Q: An isoleucine in a loop of the putative isomerase YddE has three nanobody side chains gathered around it.

The target is YddE: MKQYIVDAFTDRVFSGNPAAVCVMESFPDEGIMKSIAAENNLSETAFAVKENGRYHLHWFTPKSEIDFCGHATLAASYVLFNYFEKDAEKLDFHGKRGDFSVSRDADMIKMYFPAYKLEHIEITETMIDALGTIPLAAYKDRDILFVLRDESEVRDLQPDMSLLSQLDGACIAVTAKGTDYDCVSRVFAPSVGVNEEPVTGSTHCMIVPYWCKRMNRSSITAFQASQRTGILYCEYSDDTVCVSGKAALFSVNEIVGL

The starting nanobody is: QVQLVESGGGLVQAGGSLRLSCAASGRMDGIAFMGWFRQAPGKERDIVAAIELEDDEPYYADSVKGRFTISRDNAKNTVYLQMNSLKPEDTAVYYCNAHDSRRSRGKRNSSWGQGTQVTVSS

Backbone model:
Amino acid sequence: MKQYIVDAFTDRVFSGNPAAVCVMESFPDEGIMKSIAAENNLSETAFAVKENGRYHLHWFTPKSEIDFCGHATLAASYVLFNYFEKDAEKLDFHGKRGDFSVSRDADMIKMYFPAYKLEHIEITETMIDALGTIPLAAYKDRDILFVLRDESEVRDLQPDMSLLSQLDGACIAVTAKGTDYDCVSRVFAPSVGVNEEPVTGSTHCMIVPYWCKRMNRSSITAFQASQRTGILYCEYSDDTVCVSGKAALFSVNEIVGL
Amino acid sequence: QVQLVESGGGLVQAGGSLRLSCAASGRMDGIAFMGWFRQAPGKERDIVAAIELEDDEPYYADSVKGRFTISRDNAKNTVYLQMNSLKPEDTAVYYCNAHDSRRSRGKRNSSWGQGTQVTVSS
């Protein structure tokens, strides 16, 4: 079985968010897919089968199947566009949450999501203690977004992961205006066992509307300043966020011993 | 290490004004911010206003912007909170806080006063 390892949201290997991608003629047993994802031990493994002119897509963490993964969908789309559907500019997918599409523009892979709401929240003692600083503002939806003073404060932050895990948000993001990019962010998810995310597409559904409104612009380039780094090219219009990125192929592997 | 003493709370009618004072003593090196938090019954302490000691840059919670003013007297190591146009929703225990920039862990990064009650009657 052939497997592709792809770094999502980057134009070079060793950056971005790595995902494994398996493209196959039929799905193996669910237990086999779960075992492959555990063996890979990457953030996610995506499995794709072509069915009636579209791709059925499954995403697995090392522990379990999940309903959707943005960076693994970008990685899978990269493999499909470059090796299976070379003339296509759009891919149609069936996933656990229903049907969706991914498009490309040259080497840019584009995905569309509903924007998160920006509900302003009060800044509590626990938030300040978790961050080690007073943020300029705080917003909540599924995630919590903290606005910091500048890019250096974002890059230098060393939050208390135990206190961050007490906050009521799936992901905890910090953001500031960037110097080389329109904005710079970092994303933490200690409550789910991931202290810092390499690159997080979903939380940009909150980050992007914030900066687009503040800058009075419909498009921005976002930098996620994790150790691996990542670049997201984003647009905001009509309560929809377009999250786009490049990908880099790290390896093509043959799985043997099945 | 830093000791904080608040004063100036009390009972006031809605629309009235109060001025809180916070005198700091002890070791001030490494303190990044001084400011005010408030705690309503059954809730966590929320920030009200803060001032950066390096450049006097103020921060205000949205709920108090335009009504409250934070200031500092460096010679006395004292921070003031002028509270105007007070509302019943401002009723809380107000705590002075000094935040130490050297630590990232919880309450060990902060010194707290004993608190002063502000009650705004309608």

How do they meet?

A: Every structure and binding outcome here is computed, not measured. With each chain numbered sequentially, that isoleucine is target I134, and binder F33, I47 and Y59 surround it. Nearby, the binder's framework covers a helix: F37 lies against target E125 and I128, and binder R45 forms a salt bridge with E125.

Q: How would G106->N, in CDR3, change engagement with the target?

A: Predicted engagement is about the same. The glycine grazes target D160, while asparagine finds no lasting partner, so little seems at stake. The starting design remains the parent sequence.

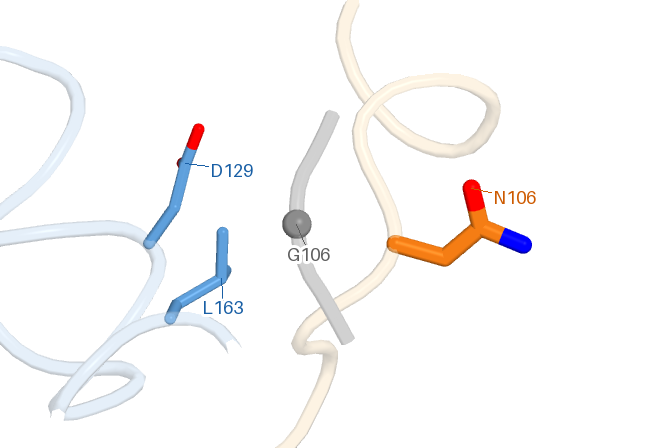
G106->N, with the old residue gray, the new side chain orange, and target D129 and L163 blue. In every panel, a dashed line is a polar contact in that particular model; a bond that most other predictions lack is treated as absent in the text.

Q: What do Y59->P and K107->R do to binding strength?

A: Predicted strength falls sharply, and no reliable pose emerges. In CDR2, Y59 rests on target I134 and L136, whereas binder K107 has no stable contact. Losing the ring and constraining the backbone with proline is the likelier cause, though neither swap is isolated.

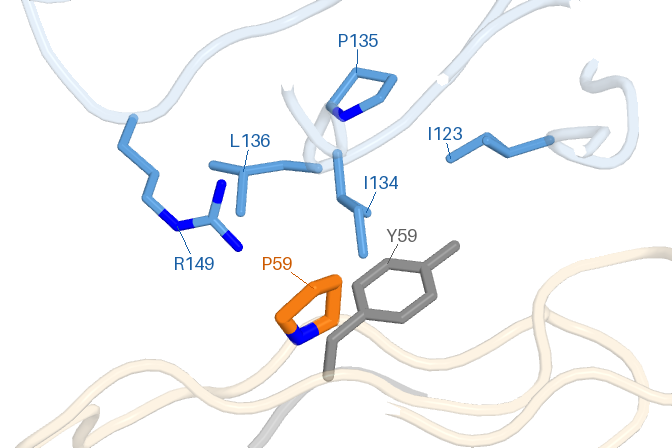
Y59->P with target I123, I134, P135, L136 and R149.

Q: Is S110->Y a stronger binder, a weaker one, or no change?

A: A much weaker one in the prediction, with no dependable placement. This CDR3 serine just brushes target D129, and a bulky ring may not fit there.

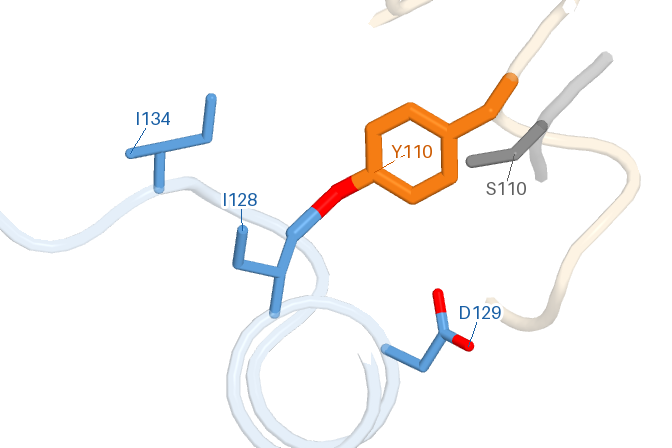
S110->Y with target I128, D129 and I134.

Q: How would A50->Y alter engagement?

A: It greatly weakens modelled engagement. The CDR2 alanine lightly touches target I134, which three larger side chains already surround. Tyrosine could crowd that cluster, but there is no trustworthy pose to confirm it.

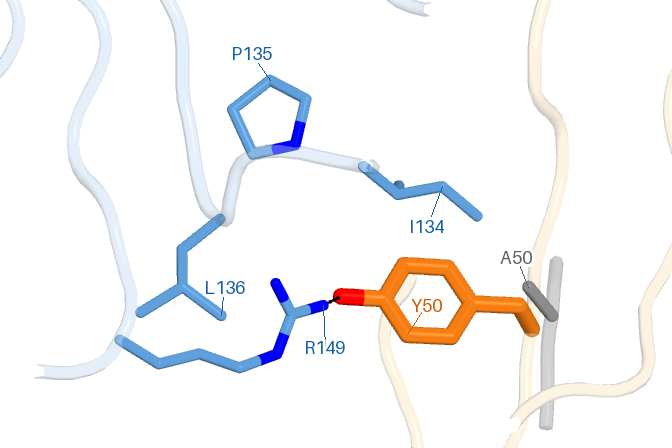
A50->Y with target I134, P135, L136 and R149.

Q: What is the impact of E52->Q, H99->Q and S104->H together?

A: Computed binding strength drops steeply, leaving the pose uncertain. In the parent sequence, E52 of CDR2 forms a salt bridge with target R149. In CDR3, H99 skims target I128 and binder S104 has no regular partner. Glutamine removes the charge at 52, but the blame cannot be apportioned.

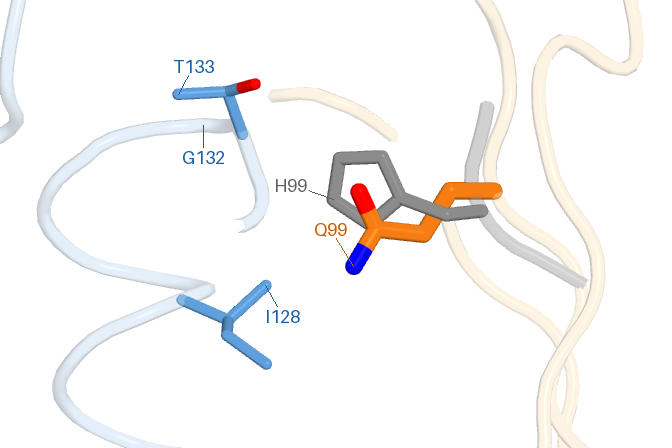
H99->Q, with the variant laid onto the earlier pose beside target I128, G132 and T133.

Q: Where do A50->K, Y59->T and S110->T belong: stronger, weaker or unchanged?

A: Far weaker, by prediction, with no convincing complex. Lysine brings a long, charged side chain beside the nonpolar target I134, while threonine at binder position 59 offers less surface to target I134 and L136. Either could hurt, as could the added branch near target D129.

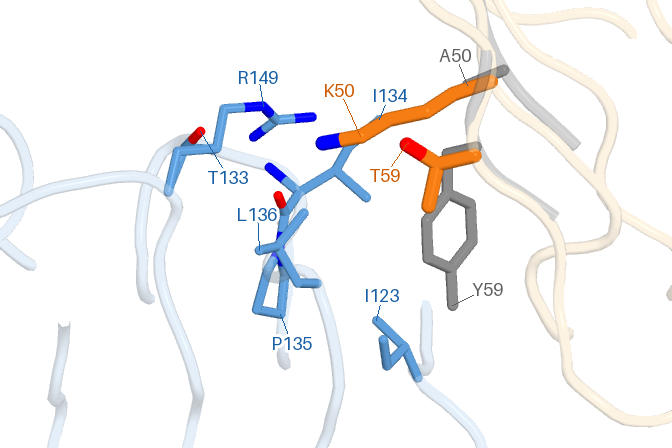
Y59->T and A50->K, laid onto the earlier pose, with target I123, I134, L136 and R149.

Q: How does engagement respond to E52->D and S104->N?

A: It is predicted to weaken greatly, and the binder has no settled position. Aspartate keeps the charge facing target R149 but is one carbon shorter. That may matter, or the swap at 104 may disturb CDR3 even though the serine holds no target residue.

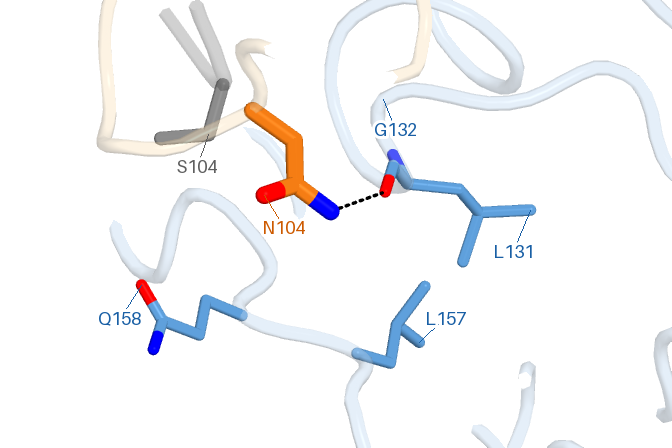
S104->N with target L131, G132, L157 and Q158.

Q: What happens to binding strength with H99->F, R105->T and N109->Y?

A: Expected strength decreases. Binder position 99 trades a faint touch on target I128 for packing against G132. Binder position 105 loses its positive charge and its glancing contact with target D160, while 109 stays unengaged. These contacts do not single out a cause.

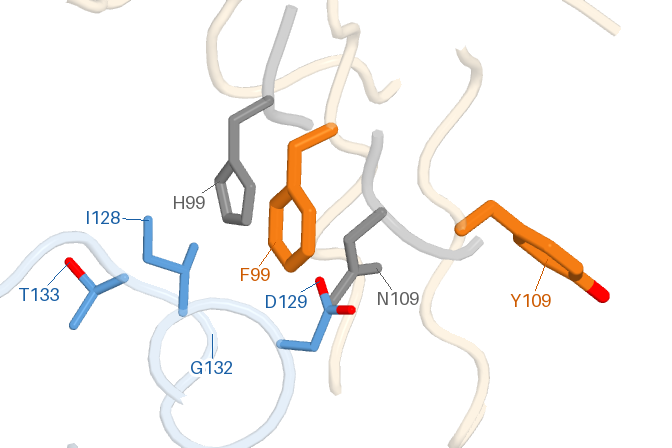
H99->F and N109->Y with target I128, D129, G132 and T133.

Q: Stronger, weaker or no change for F33->L with E52->Y?

A: Much weaker as modelled, without a credible pose. The step removes both the CDR1 ring lying on target I134 and the salt bridge to target R149. Leucine may cover the isoleucine less well, but the two effects are not separated.

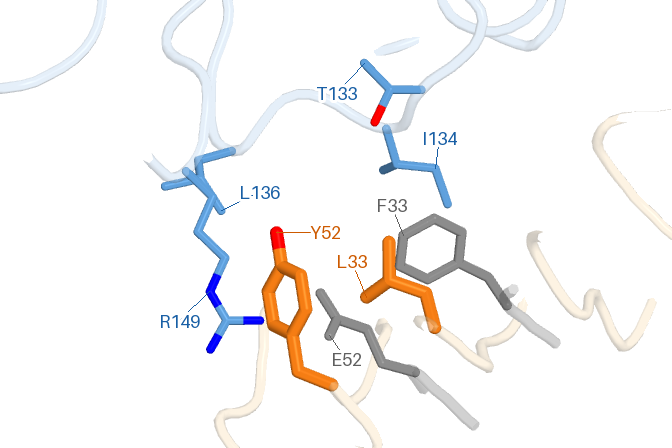
F33->L and E52->Y with target T133, I134, L136 and R149.

Q: How would Y59->S, S104->T and K107->Y affect engagement?

A: They weaken predicted engagement severely, and the placement becomes unreliable. Of the three original residues, only Y59 has steady contacts. Serine probably cannot replace its ring over target I134 and L136, which would also fit the proline and threonine results.

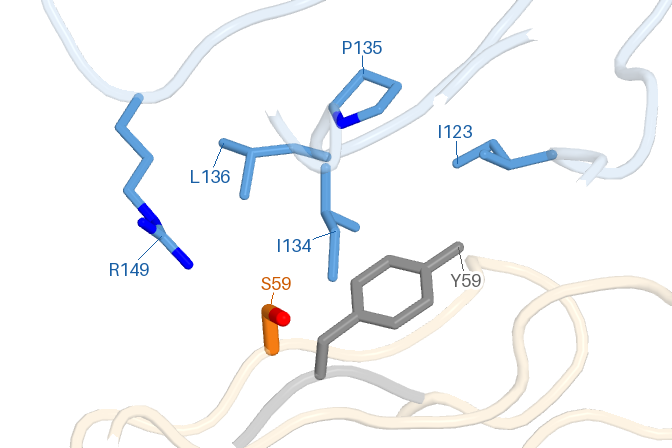
Y59->S with target I123, I134, P135, L136 and R149.

Q: What does N109->S alone do to binding strength?

A: Predicted strength increases, and the swap enters the parent sequence. Neither asparagine nor serine makes a lasting target contact from this CDR3 position, so the contacts do not explain the gain.

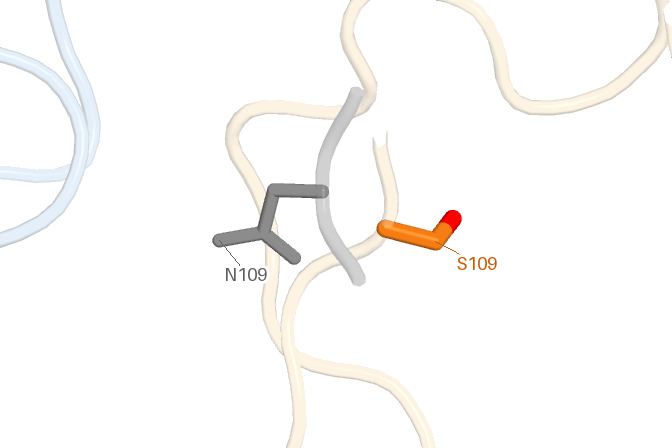
N109->S, with no target residue close enough to be drawn.

Q: How would you sort Y59->W, R103->Y and R108->Y: stronger, weaker or unchanged?

A: About unchanged in predicted binding, although the pose differs. W59 keeps target L136 but exchanges I134 for A137 and R214. Binder position 103, previously free, now lies against target Q158 and hydrogen-bonds to its backbone.

Binder R108 rests on target G132 and bonds to that same Q158 backbone. Its replacement, Y108, makes a backbone-to-backbone hydrogen bond with G132 and contacts target T133, E153 and L157. The new aromatic contacts seem only to offset those lost, and the swaps are not kept.

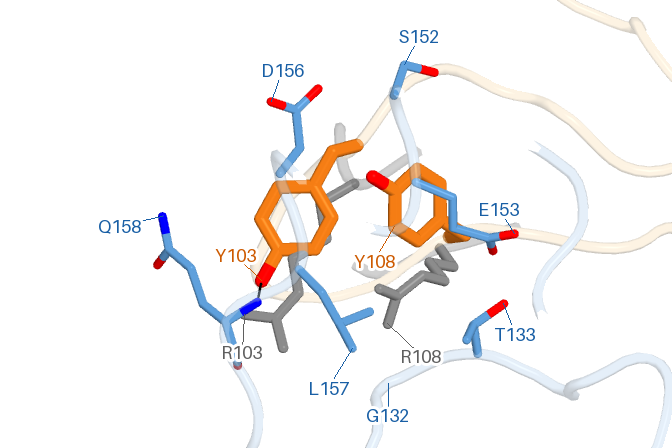
R108->Y and R103->Y, with the old binder laid onto the new pose beside target G132, T133, E153, L157 and Q158.

Q: How would S101->P and S104->G change engagement?

A: Computed engagement is far weaker. Neither serine has a steady partner; afterwards, P101 only grazes target G132 and binder G104 remains free. Elsewhere, binder D46 loses its packing against target E122. Stiffening CDR3 at one point and loosening it at another may reshape the loop.

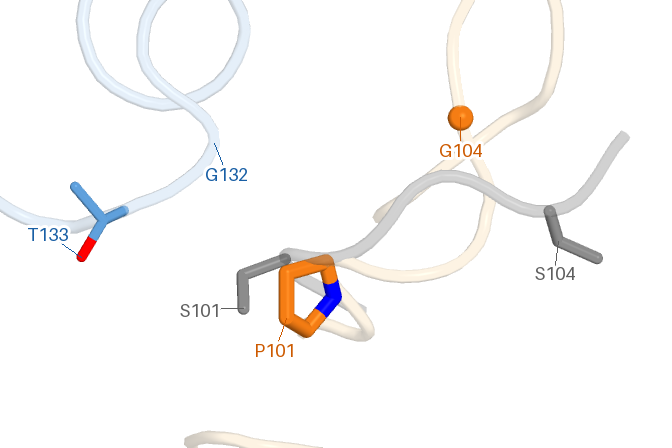
S101->P and S104->G with target G132 and T133.

Q: What is the impact of E52->Y with R102->P on binding strength?

A: Modelled strength rises, and both swaps join the parent sequence. Y52 gives up the salt bridge for light contact with target T133, I134 and R149. Binder P102 settles against target G132, where arginine had no steady contact. The bridge from binder R45 to target E125 also disappears.

Glycine leaves its backbone accessible, which may suit proline's compact ring, though neither swap earns the credit alone. The charge at 52 appears dispensable, casting more suspicion on F33->L in the earlier pairing.

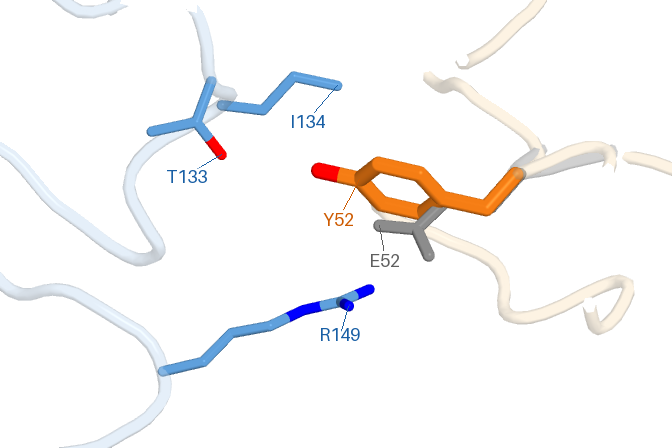
E52->Y with target T133, I134 and R149.

Q: Which bin takes H99->F, D100->Y and R108->S: stronger, weaker or no change?

A: Stronger, as predicted, and all three are kept. Binder H99, which by now hydrogen-bonds to target D129, becomes a nonpolar ring against target I128 and G132. Binder position 108 leaves target G132 and the backbones of A130 and Q158; as serine, it sits against target D129 and bonds to its backbone. Binder position 100 has no stable contact either way, and R45 regains its bridge to target E125.

The ring plausibly suits that nonpolar patch, but H99->F also appears in a losing step, so its value may depend on its neighbours.

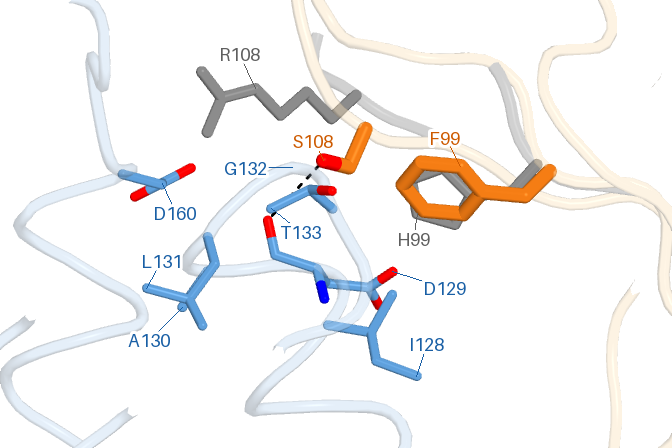
R108->S and H99->F with target I128, D129, A130 and G132.

Q: Which design comes out best overall?

A: The one carrying E52->Y, H99->F, D100->Y, R102->P, R108->S and N109->S, predicted to bind far better than the start.

Its sequence is: QVQLVESGGGLVQAGGSLRLSCAASGRMDGIAFMGWFRQAPGKERDIVAAIYLEDDEPYYADSVKGRFTISRDNAKNTVYLQMNSLKPEDTAVYYCNAFYSPRSRGKSSSSWGQGTQVTVSS

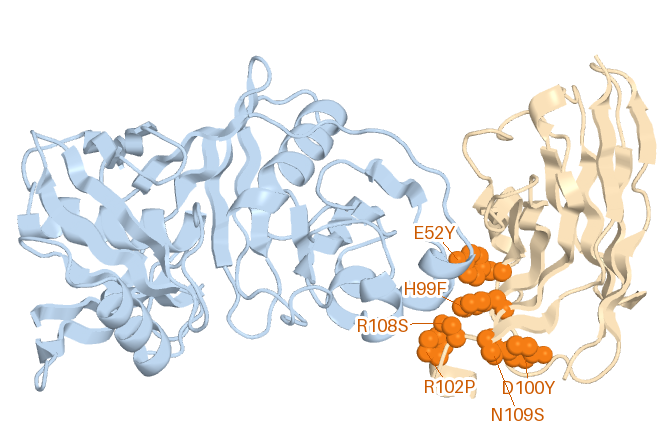
The final complex, with the target pale blue, the binder pale orange, and side chains that differ from the start as orange spheres.

Q: What does this target want from a binder?

A: The predictions favor nonpolar cover for target I134, I128 and L136, supplied by binder F33, F37, I47, Y59 and F99. Polar framework contacts accompany it, although no step tests them: binder R45 and I47 pair their backbones with target E125 and I123, and binder E44 and D62 hydrogen-bond to target T126 and H120.

Around that core, they favor a combination of binder Y52, which finally hydrogen-bonds to target R149, a compact proline at 102 against target G132, and a small polar serine at 108 beside target D129. Serine at binder position 109 is the only gain shown alone.

They argue against tyrosine's bulk at binder positions 50 and 110. Giving up the aromatic ring at 33 or 59, or replacing S104, also accompanies large predicted losses, though always alongside other swaps.